Client: A tyrosine stands among the greasy side chains of a helix on my target, a thioredoxin family protein from Erysipelothrix sp.

The target sequence is: MKTLLFPTGKHLVEVPCNTCDATYSLSEVAHRVAQKFENIEYHLLPMDEQLPEIAKAWDVTQVPALVLIDEGEIVGKVHGYQPDEILELYIQAKMKEEIY

My starting nanobody is: EVQLVESGGGLVQPGGSLRLSCAASGRISNILAMGWYRQAPGKGRELVAGIVWEDDRKGYADSVKGRFTISRDNAKNTLYLQMNSLRPEDTAVYYCAFLEEGEGGDFFGIRAYWGQGTLVTVSS

Here is the predicted structure of the unmutated complex.
Amino acid sequence: MKTLLFPTGKHLVEVPCNTCDATYSLSEVAHRVAQKFENIEYHLLPMDEQLPEIAKAWDVTQVPALVLIDEGEIVGKVHGYQPDEILELYIQAKMKEEIY
Amino acid sequence: EVQLVESGGGLVQPGGSLRLSCAASGRISNILAMGWYRQAPGKGRELVAGIVWEDDRKGYADSVKGRFTISRDNAKNTLYLQMNSLRPEDTAVYYCAFLEEGEGGDFFGIRAYWGQGTLVTVSS
């Protein structure tokens, strides 16, 4: 699936959930894990009027979600909390990266 | 229903070698990747080595590169970790994991299956 929002580079893009328990923040996990890869950037989509349309276009049916984008291609999607070490292997597989 | 069983852990002197095995039983319909993890006392669980199902691409943590080798035997549904030149800091419980992805690349994300762990102790 292609997207115009992140046309180049590697991105971890969070589609947020405003009603979820803050103790298990996907944002903190995604930010930490992205730092372990040299060329992957983390982004949190703003909670504005465009968010539902983006989620629909990306076929994101449950939130919070982390969408993996490589050169404009959606290569993976993860819903909900994932431990750092599981997400690391998932990214390695989906984005052809090694961890440091 | 899926079960992973690690074996091969034990006590070994520094500089020694061990070979860990992880046998999978049951059905996993869409394996994405497999990995070896370790957890030392008082520390978080860390990825040590991974292998991608589709293309056999391998990755290693810097602390084990050149000493550890991940491999698999698809006919036996078994994952291996050859550990050479072992050091006291390699002492940990080692876990294998198989990562399953939903069919058709669906949004439901990652399902991880874990073994019970096998203890590796590197000491004089």

How do they meet?

Consultant: Every structure and binding effect here is predicted by computation, not measured. Numbering runs sequentially along each chain, without an antibody scheme.

That tyrosine is the target's Tyr90, on a helix with Ile86, Leu89 and Ala93. The nanobody covers this patch with Leu32 and Ala33 from its CDR1 loop, Val52 from CDR2, Leu99, Ile110 and Ala112 from CDR3, and framework Leu47 and Trp114. Its Lys65 and Glu101 form salt bridges with target Glu98 and Lys94, respectively.

Client: Is binding enhanced by mutating the nanobody's leucine 32 to proline, glycine 50 to alanine and leucine 99 to tyrosine?

Consultant: No, predicted binding is greatly diminished, and no reliable pose emerges. Originally, Leu32 rests on target Tyr90, Ala93 and Lys94, Leu99 covers target Ile86 and Leu89, and Gly50 in CDR2 grazes the same helix. Proline may distort CDR1, or tyrosine may crowd the helix, but the effects cannot be separated.

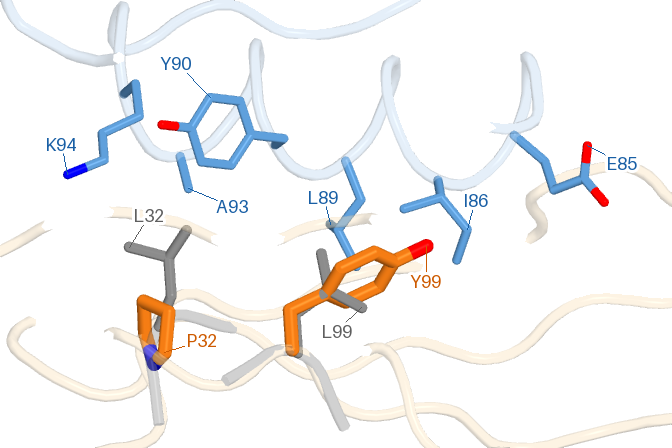
Leucine 99 to tyrosine and leucine 32 to proline are laid onto the earlier pose near target Ile86, Leu89 and Tyr90, with old side chains gray, new ones orange and target residues blue. Throughout, dashed lines are the polar contacts of just the one model drawn; only those that persist from model to model count as bonds in the text.

Client: Does leucine 32 to threonine reduce the nanobody's hold on the target?

Consultant: No, the predicted hold is about the same. Threonine keeps target Tyr90 but loses Ala93 and Lys94. Gains elsewhere may compensate, including a hydrogen bond from the binder's Ile110 backbone to target Gln82. The starting nanobody remains the working design.

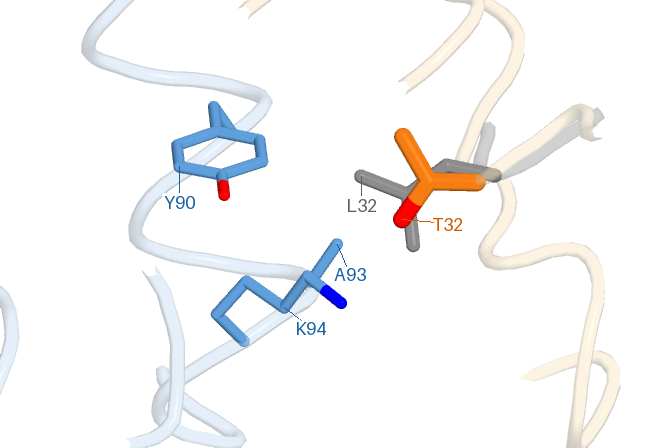
Leucine 32 to threonine is shown beside target Tyr90, Ala93 and Lys94.

Client: What do glycine 35 to histidine, arginine 57 to tyrosine and leucine 99 to phenylalanine do to binding?

Consultant: They sharply weaken predicted binding, leaving no trustworthy pose. Arg57 in CDR2 normally hydrogen-bonds to the target backbone at Gln92 and Ala93. Gly35 in CDR1 and Leu99 both lie by target Leu89, so two added rings might overfill that space.

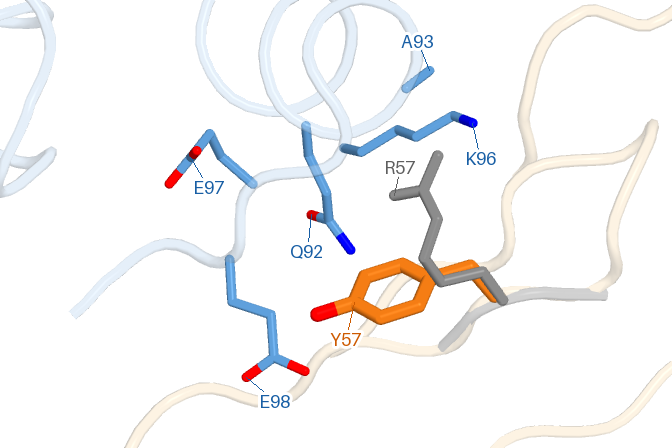
Arginine 57 to tyrosine is laid onto the earlier pose near target Gln92, Ala93 and Lys96.

Client: Is binding enhanced by glycine 104 to phenylalanine?

Consultant: Yes, it is predicted to be enhanced, and this candidate becomes the working design. Neither residue at this CDR3 position makes steady contact with the target. The binder's Ile110 gains a backbone hydrogen bond to target Gln82, perhaps through a change in loop shape, but the contacts offer no direct explanation.

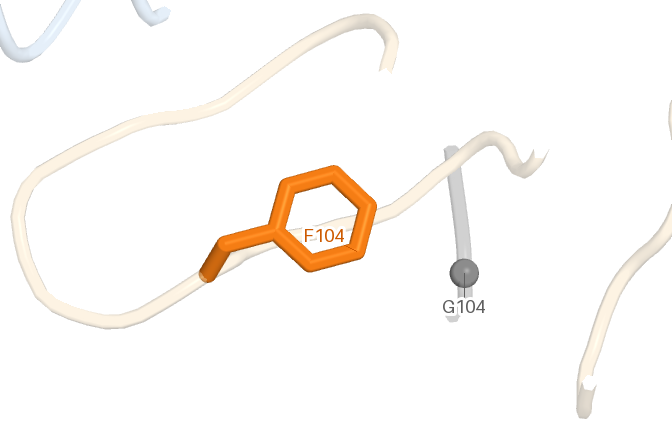
Glycine 104 to phenylalanine is shown with the old binder laid onto the new pose and no target residue near enough to draw.

Client: Do leucine 99 to lysine, aspartate 106 to isoleucine and glycine 109 to aspartate loosen the hold?

Consultant: Yes, the computed hold is far weaker, with no dependable pose. All three sit in CDR3, where Asp106 has a backbone hydrogen bond to target Gln62 and Gly109 skims target Lys77 and Val78. Burying lysine's charge against target Ile86 and Leu89 is one plausible cost.

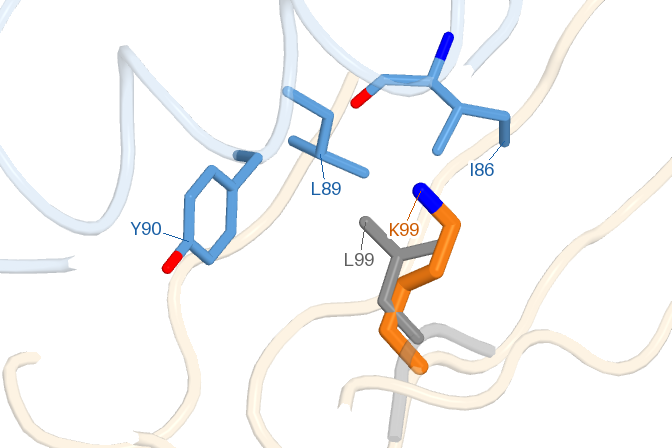
Leucine 99 to lysine is laid onto the earlier pose near target Ile86, Leu89 and Tyr90.

Client: What does leucine 32 to lysine do?

Consultant: It weakens predicted binding. Packing against target Tyr90, Ala93 and Lys94 gives way to a positive charge near that same Lys94, and the binder's Phe108 loses target Val78 and His79. Since neutral threonine is tolerated here, repulsion is a likelier cause than the loss of leucine.

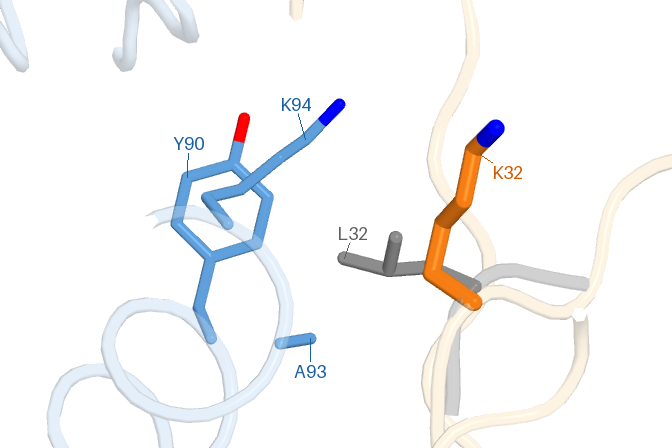
Leucine 32 to lysine is shown beside target Tyr90, Ala93 and Lys94.

Client: Does leucine 99 to glutamine enhance binding?

Consultant: No, modelled binding is greatly diminished. Glutamine still meets target Leu89, but trades packing against Ile86 for a hydrogen bond to its backbone. Hydrogen bonds to target Ala93 and Gln82 disappear elsewhere. A polar amide seems a poor substitute for leucine on this greasy surface.

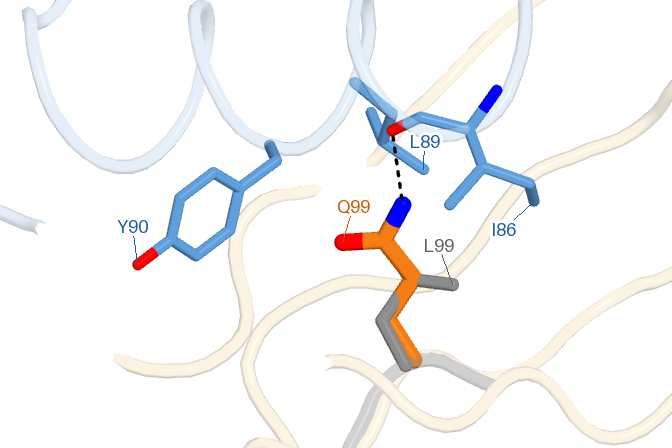
Leucine 99 to glutamine is shown against target Ile86, Leu89 and Tyr90.

Client: Is the hold reduced by glycine 59 to proline, phenylalanine 107 to threonine and isoleucine 110 to aspartate?

Consultant: Yes, the predicted hold drops steeply, and the pose shifts. Proline in CDR2 gains packing against target Gln92 and Glu98, but in CDR3 threonine only brushes target His79, where phenylalanine sits firmly. Aspartate loses isoleucine's contacts with target Val78, Gln82, Ile86 and Tyr90. A charge probably suits that largely hydrophobic patch badly, though it is not isolated here.

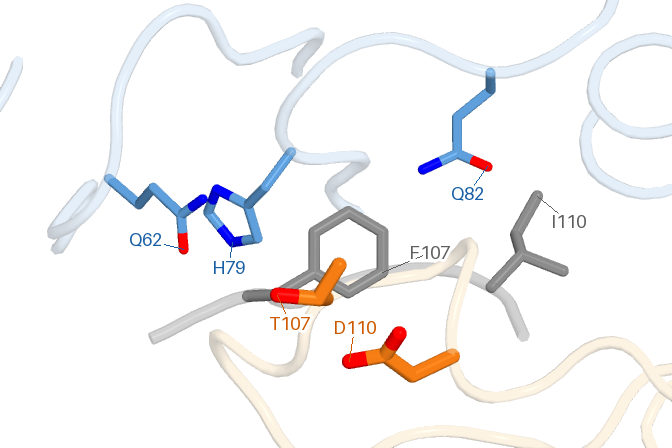
Isoleucine 110 to aspartate and phenylalanine 107 to threonine appear near target Gln62, His79 and Gln82, with the old binder laid onto the new pose.

Client: What happens with leucine 32 to tryptophan, glycine 50 to leucine and glycine 109 to leucine?

Consultant: Binding is predicted to weaken greatly. The new Trp32 and Leu50 both reach target Leu89, while Leu109 hardly meets the target. The nanobody moves, its Ala33 losing target Leu89 and its Tyr37 losing target Glu85. The added bulk may push existing contacts apart.

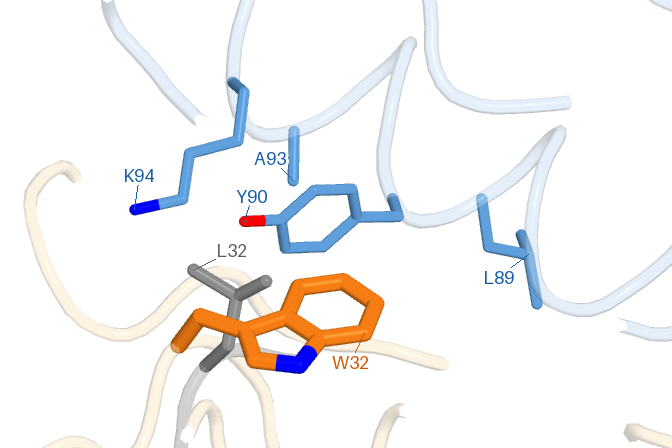
Leucine 32 to tryptophan is shown with target Leu89, Tyr90, Ala93 and Lys94.

Client: Is binding enhanced by alanine 33 to arginine?

Consultant: No, predicted binding is severely diminished, and the candidate cannot be placed with confidence. Alanine's methyl group lies against target Leu89, where there is probably no room for a long, charged side chain.

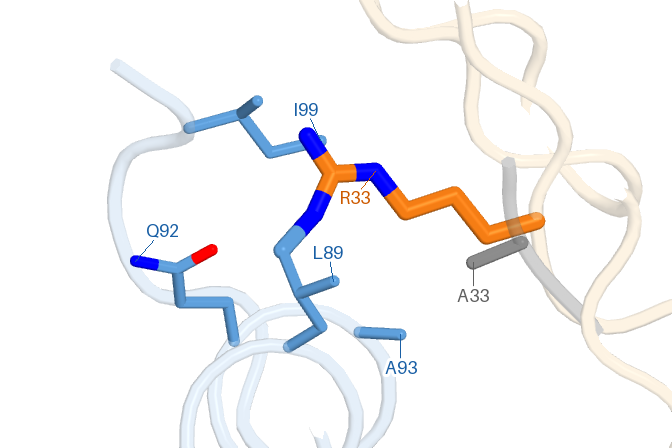
Alanine 33 to arginine is shown near target Leu89, Gln92 and Ala93.

Client: Do glycine 35 to alanine, glycine 59 to methionine and leucine 99 to tyrosine reduce the hold?

Consultant: Yes, the modelled hold is much reduced. Alanine finds no steady partner, methionine reaches target Leu89 and Gln92, and tyrosine keeps target Ile86 and Leu89. However, the binder's Leu47 loses target Leu89 and Ile99, and its Tyr37 loses a hydrogen bond to target Glu85. Larger side chains may be lifting the framework away.

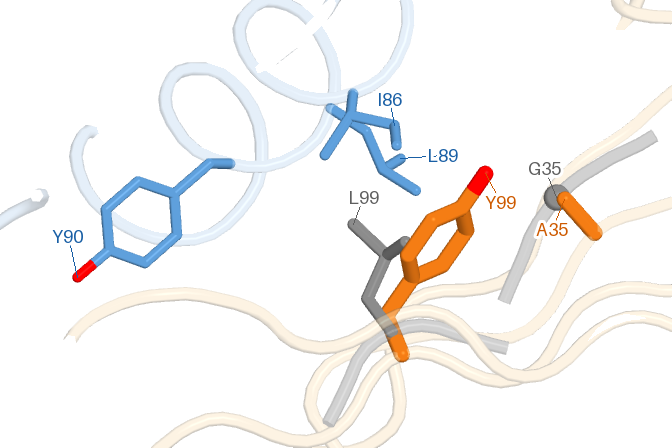
Leucine 99 to tyrosine and glycine 35 to alanine appear with target Ile86, Leu89 and Tyr90.

Client: What do alanine 33 to valine, methionine 34 to phenylalanine and isoleucine 110 to threonine do?

Consultant: They greatly weaken computed binding, and no convincing pose remains. The first two enlarge CDR1 residues near target Leu89, while the third puts a smaller, polar residue where isoleucine covers target Ile86 and Tyr90. Crowding and lost packing could both contribute.

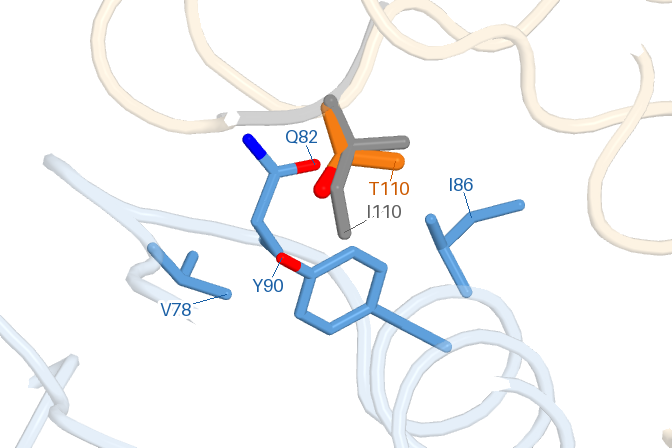
Isoleucine 110 to threonine is shown with target Val78, Gln82, Ile86 and Tyr90.

Client: Is binding enhanced by glycine 109 to leucine alone?

Consultant: No, it is predicted to be diminished. Glycine lightly touches target Lys77 and Val78, whereas leucine makes no lasting contact. The binder's Asp106 gains target Thr61, but its Phe108 loses target Val78 and His79. Leucine seems to rearrange the loop without offering a contact of its own.

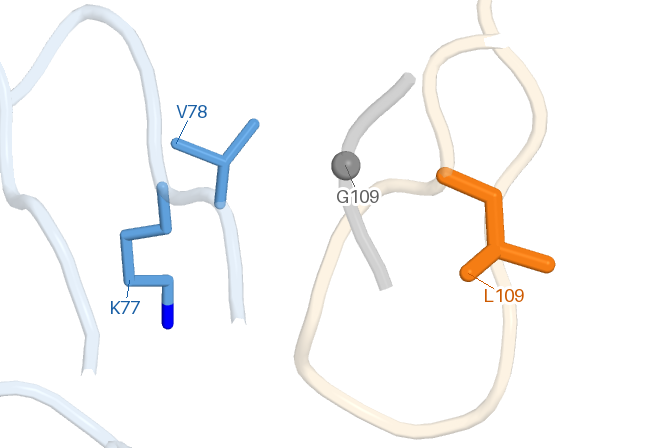
Glycine 109 to leucine is shown near target Lys77 and Val78.

Client: Do alanine 33 to phenylalanine, aspartate 106 to serine and phenylalanine 108 to threonine loosen the hold?

Consultant: Yes, the expected hold is far looser, with no reliable pose. In the working design, Asp106 bonds to target Gln62, and Phe108 lies along the target strand from Lys77 to His79. Disturbing these may matter, though a ring at position 33 could also collide with target Leu89.

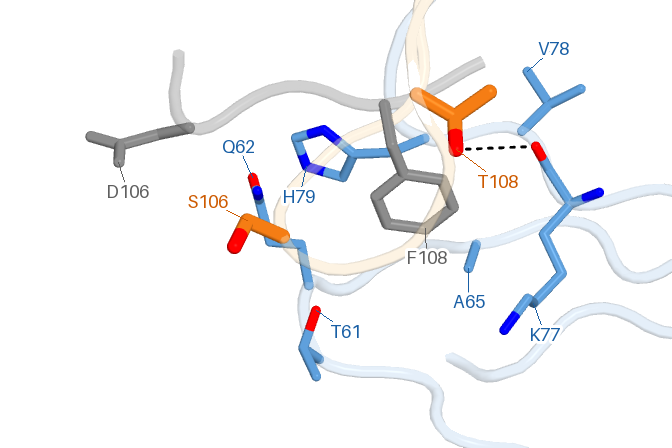
Phenylalanine 108 to threonine and aspartate 106 to serine appear with target Gln62, Lys77, Val78 and His79.

Client: What do arginine 57 to phenylalanine, aspartate 106 to glycine and glycine 109 to asparagine do to binding?

Consultant: They strengthen predicted binding, and all three join the working design. Phenylalanine gives up arginine's hydrogen bonds but stays against target Lys96. Glycine drops the bond to target Gln62, while asparagine rests on target His79 and hydrogen-bonds to its backbone, as suits an amide beside a strand. The binder's Phe108 loses contacts along that strand, but its Asp55 gains a salt bridge with target Lys96. No single mutation can take the credit.

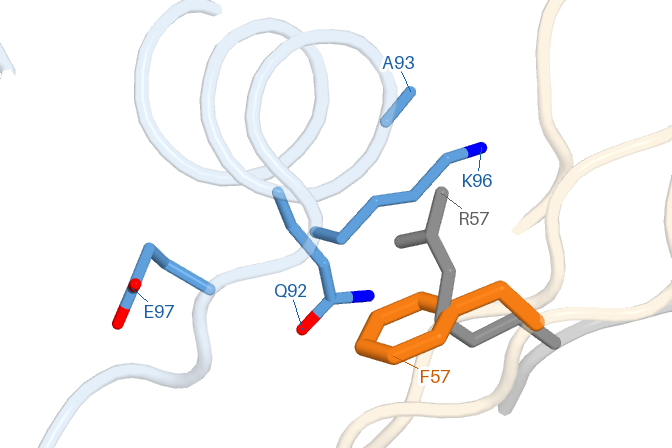
Arginine 57 to phenylalanine is shown with target Gln92, Ala93, Lys96 and Glu97.

Client: Is binding enhanced by aspartate 55 to glutamate?

Consultant: No, predicted binding is essentially unaltered. Either acid at this CDR2 position pairs with target Lys96, suggesting that the exact length matters little. Packing against target Ile99 and Tyr100 slips elsewhere, and the working design keeps aspartate.

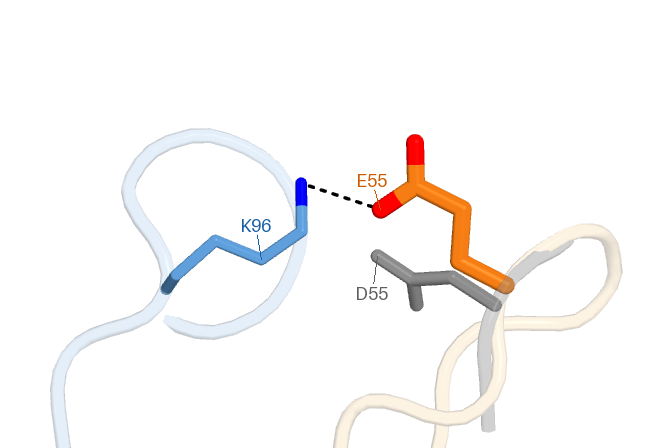
Aspartate 55 to glutamate is shown beside target Lys96.

Client: Does phenylalanine 108 to serine reduce the hold?

Consultant: No, the modelled hold becomes firmer, and serine enters the working design. By this stage phenylalanine offers only a backbone hydrogen bond to target His79. Serine pairs backbone to backbone with target Lys77, and both touches and hydrogen-bonds to target Tyr90. A small hydroxyl side chain apparently serves better than an idle ring. The binder's Asn109 loses target His79, but its Glu54 gains a salt bridge with target Lys96.

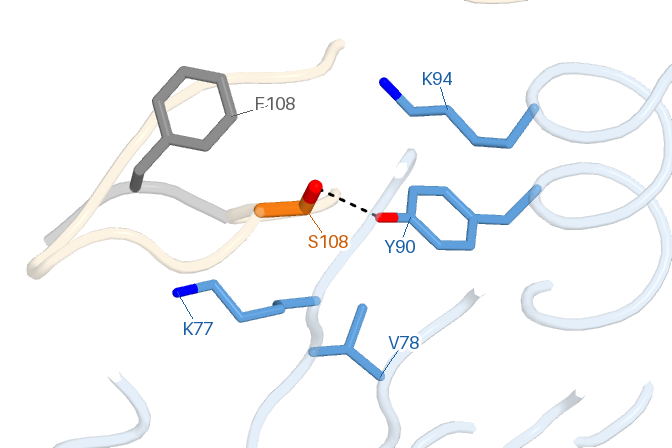
Phenylalanine 108 to serine appears near target Lys77, Val78 and Tyr90, with the old binder laid onto the new pose.

Client: What does phenylalanine 107 to valine do?

Consultant: It weakens predicted binding. The ring now spans target Val60, Gln62, Ala65, Lys77, Val78 and His79. Valine loses the hydrophobic members of that set, Val60, Ala65 and Val78, probably because it is too short. New hydrogen bonds elsewhere do not appear to compensate.

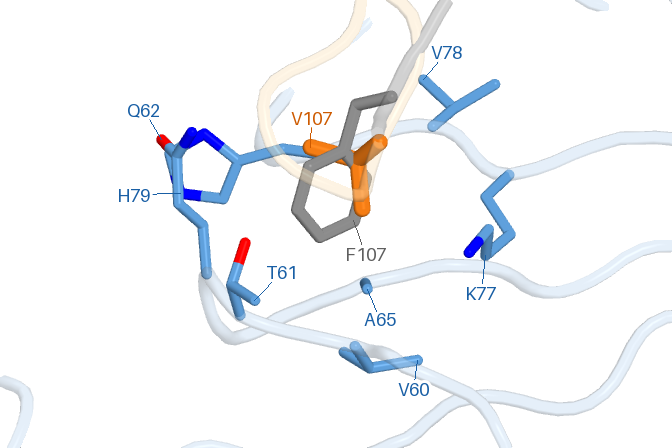
Phenylalanine 107 to valine is shown among target Val60, Gln62, Ala65, Lys77, Val78 and His79.

Client: Is binding enhanced by lysine 58 to asparagine, glycine 59 to tyrosine and phenylalanine 107 to leucine?

Consultant: No, computed binding is greatly diminished. In CDR2, position 58 only grazes target Glu98 either way, while tyrosine adds packing against target Gln92, Glu98 and Ile99. Leucine keeps just target Gln62 and Lys77, and framework contacts with target Glu88 and Leu89 are lost. Crowding at 59 and underfilling at 107 may both contribute.

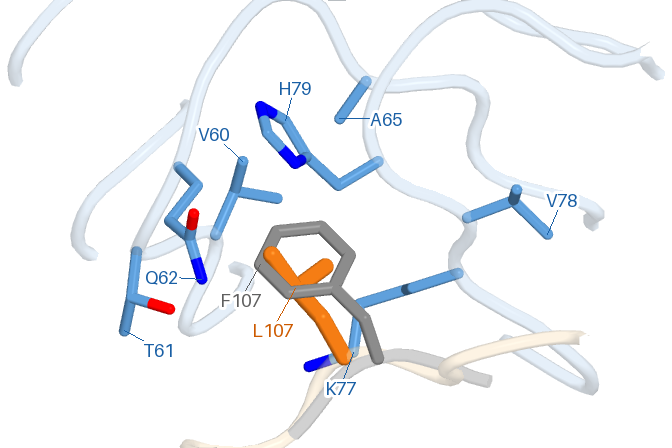
Phenylalanine 107 to leucine is shown among target Val60, Gln62, Ala65, Lys77, Val78 and His79.

Client: Which design comes out best overall?

Consultant: The one carrying arginine 57 to phenylalanine, glycine 104 to phenylalanine, aspartate 106 to glycine, phenylalanine 108 to serine and glycine 109 to asparagine. It is predicted to bind far better than the start, with a confidently modelled interface.

Its sequence is: EVQLVESGGGLVQPGGSLRLSCAASGRISNILAMGWYRQAPGKGRELVAGIVWEDDFKGYADSVKGRFTISRDNAKNTLYLQMNSLRPEDTAVYYCAFLEEGEFGGFSNIRAYWGQGTLVTVSS

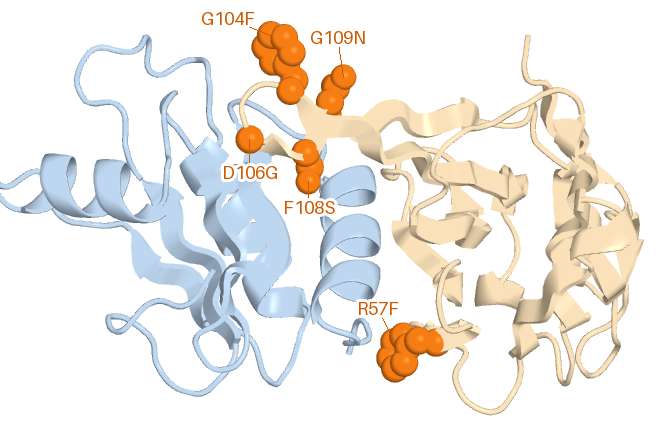
The whole final complex shows the target in pale blue and the binder in pale orange, with side chains that differ from the start as orange spheres.

Client: So what does this target want from a binder?

Consultant: The predictions favor a close hydrophobic fit over target Ile86, Leu89 and Tyr90, supplied by the binder's small Ala33 and aliphatic Leu99 and Ile110, with leucine or threonine at 32. In the final CDR3, they favor an aromatic ring at 107 reaching target Val60, Ala65 and Val78, and a small hydrogen-bonding residue at 108. Phenylalanine at 104 is also favored, for reasons the contacts leave unclear.

Around this core, charges are complementary: the binder's Glu54 and Asp55 meet target Lys96, its Glu101 meets target Lys94, and its Arg45 and Lys65 meet target Glu85 and Glu98.

Single mutations argue against positive charge at binder position 32, a long charged residue at 33, a polar one at 99, a short one at 107 and leucine at 109. Rings at 99, polar residues at 110 and larger replacements for glycines 35, 50 and 59 also look unfavorable in the predictions, but that evidence comes only from combined mutations.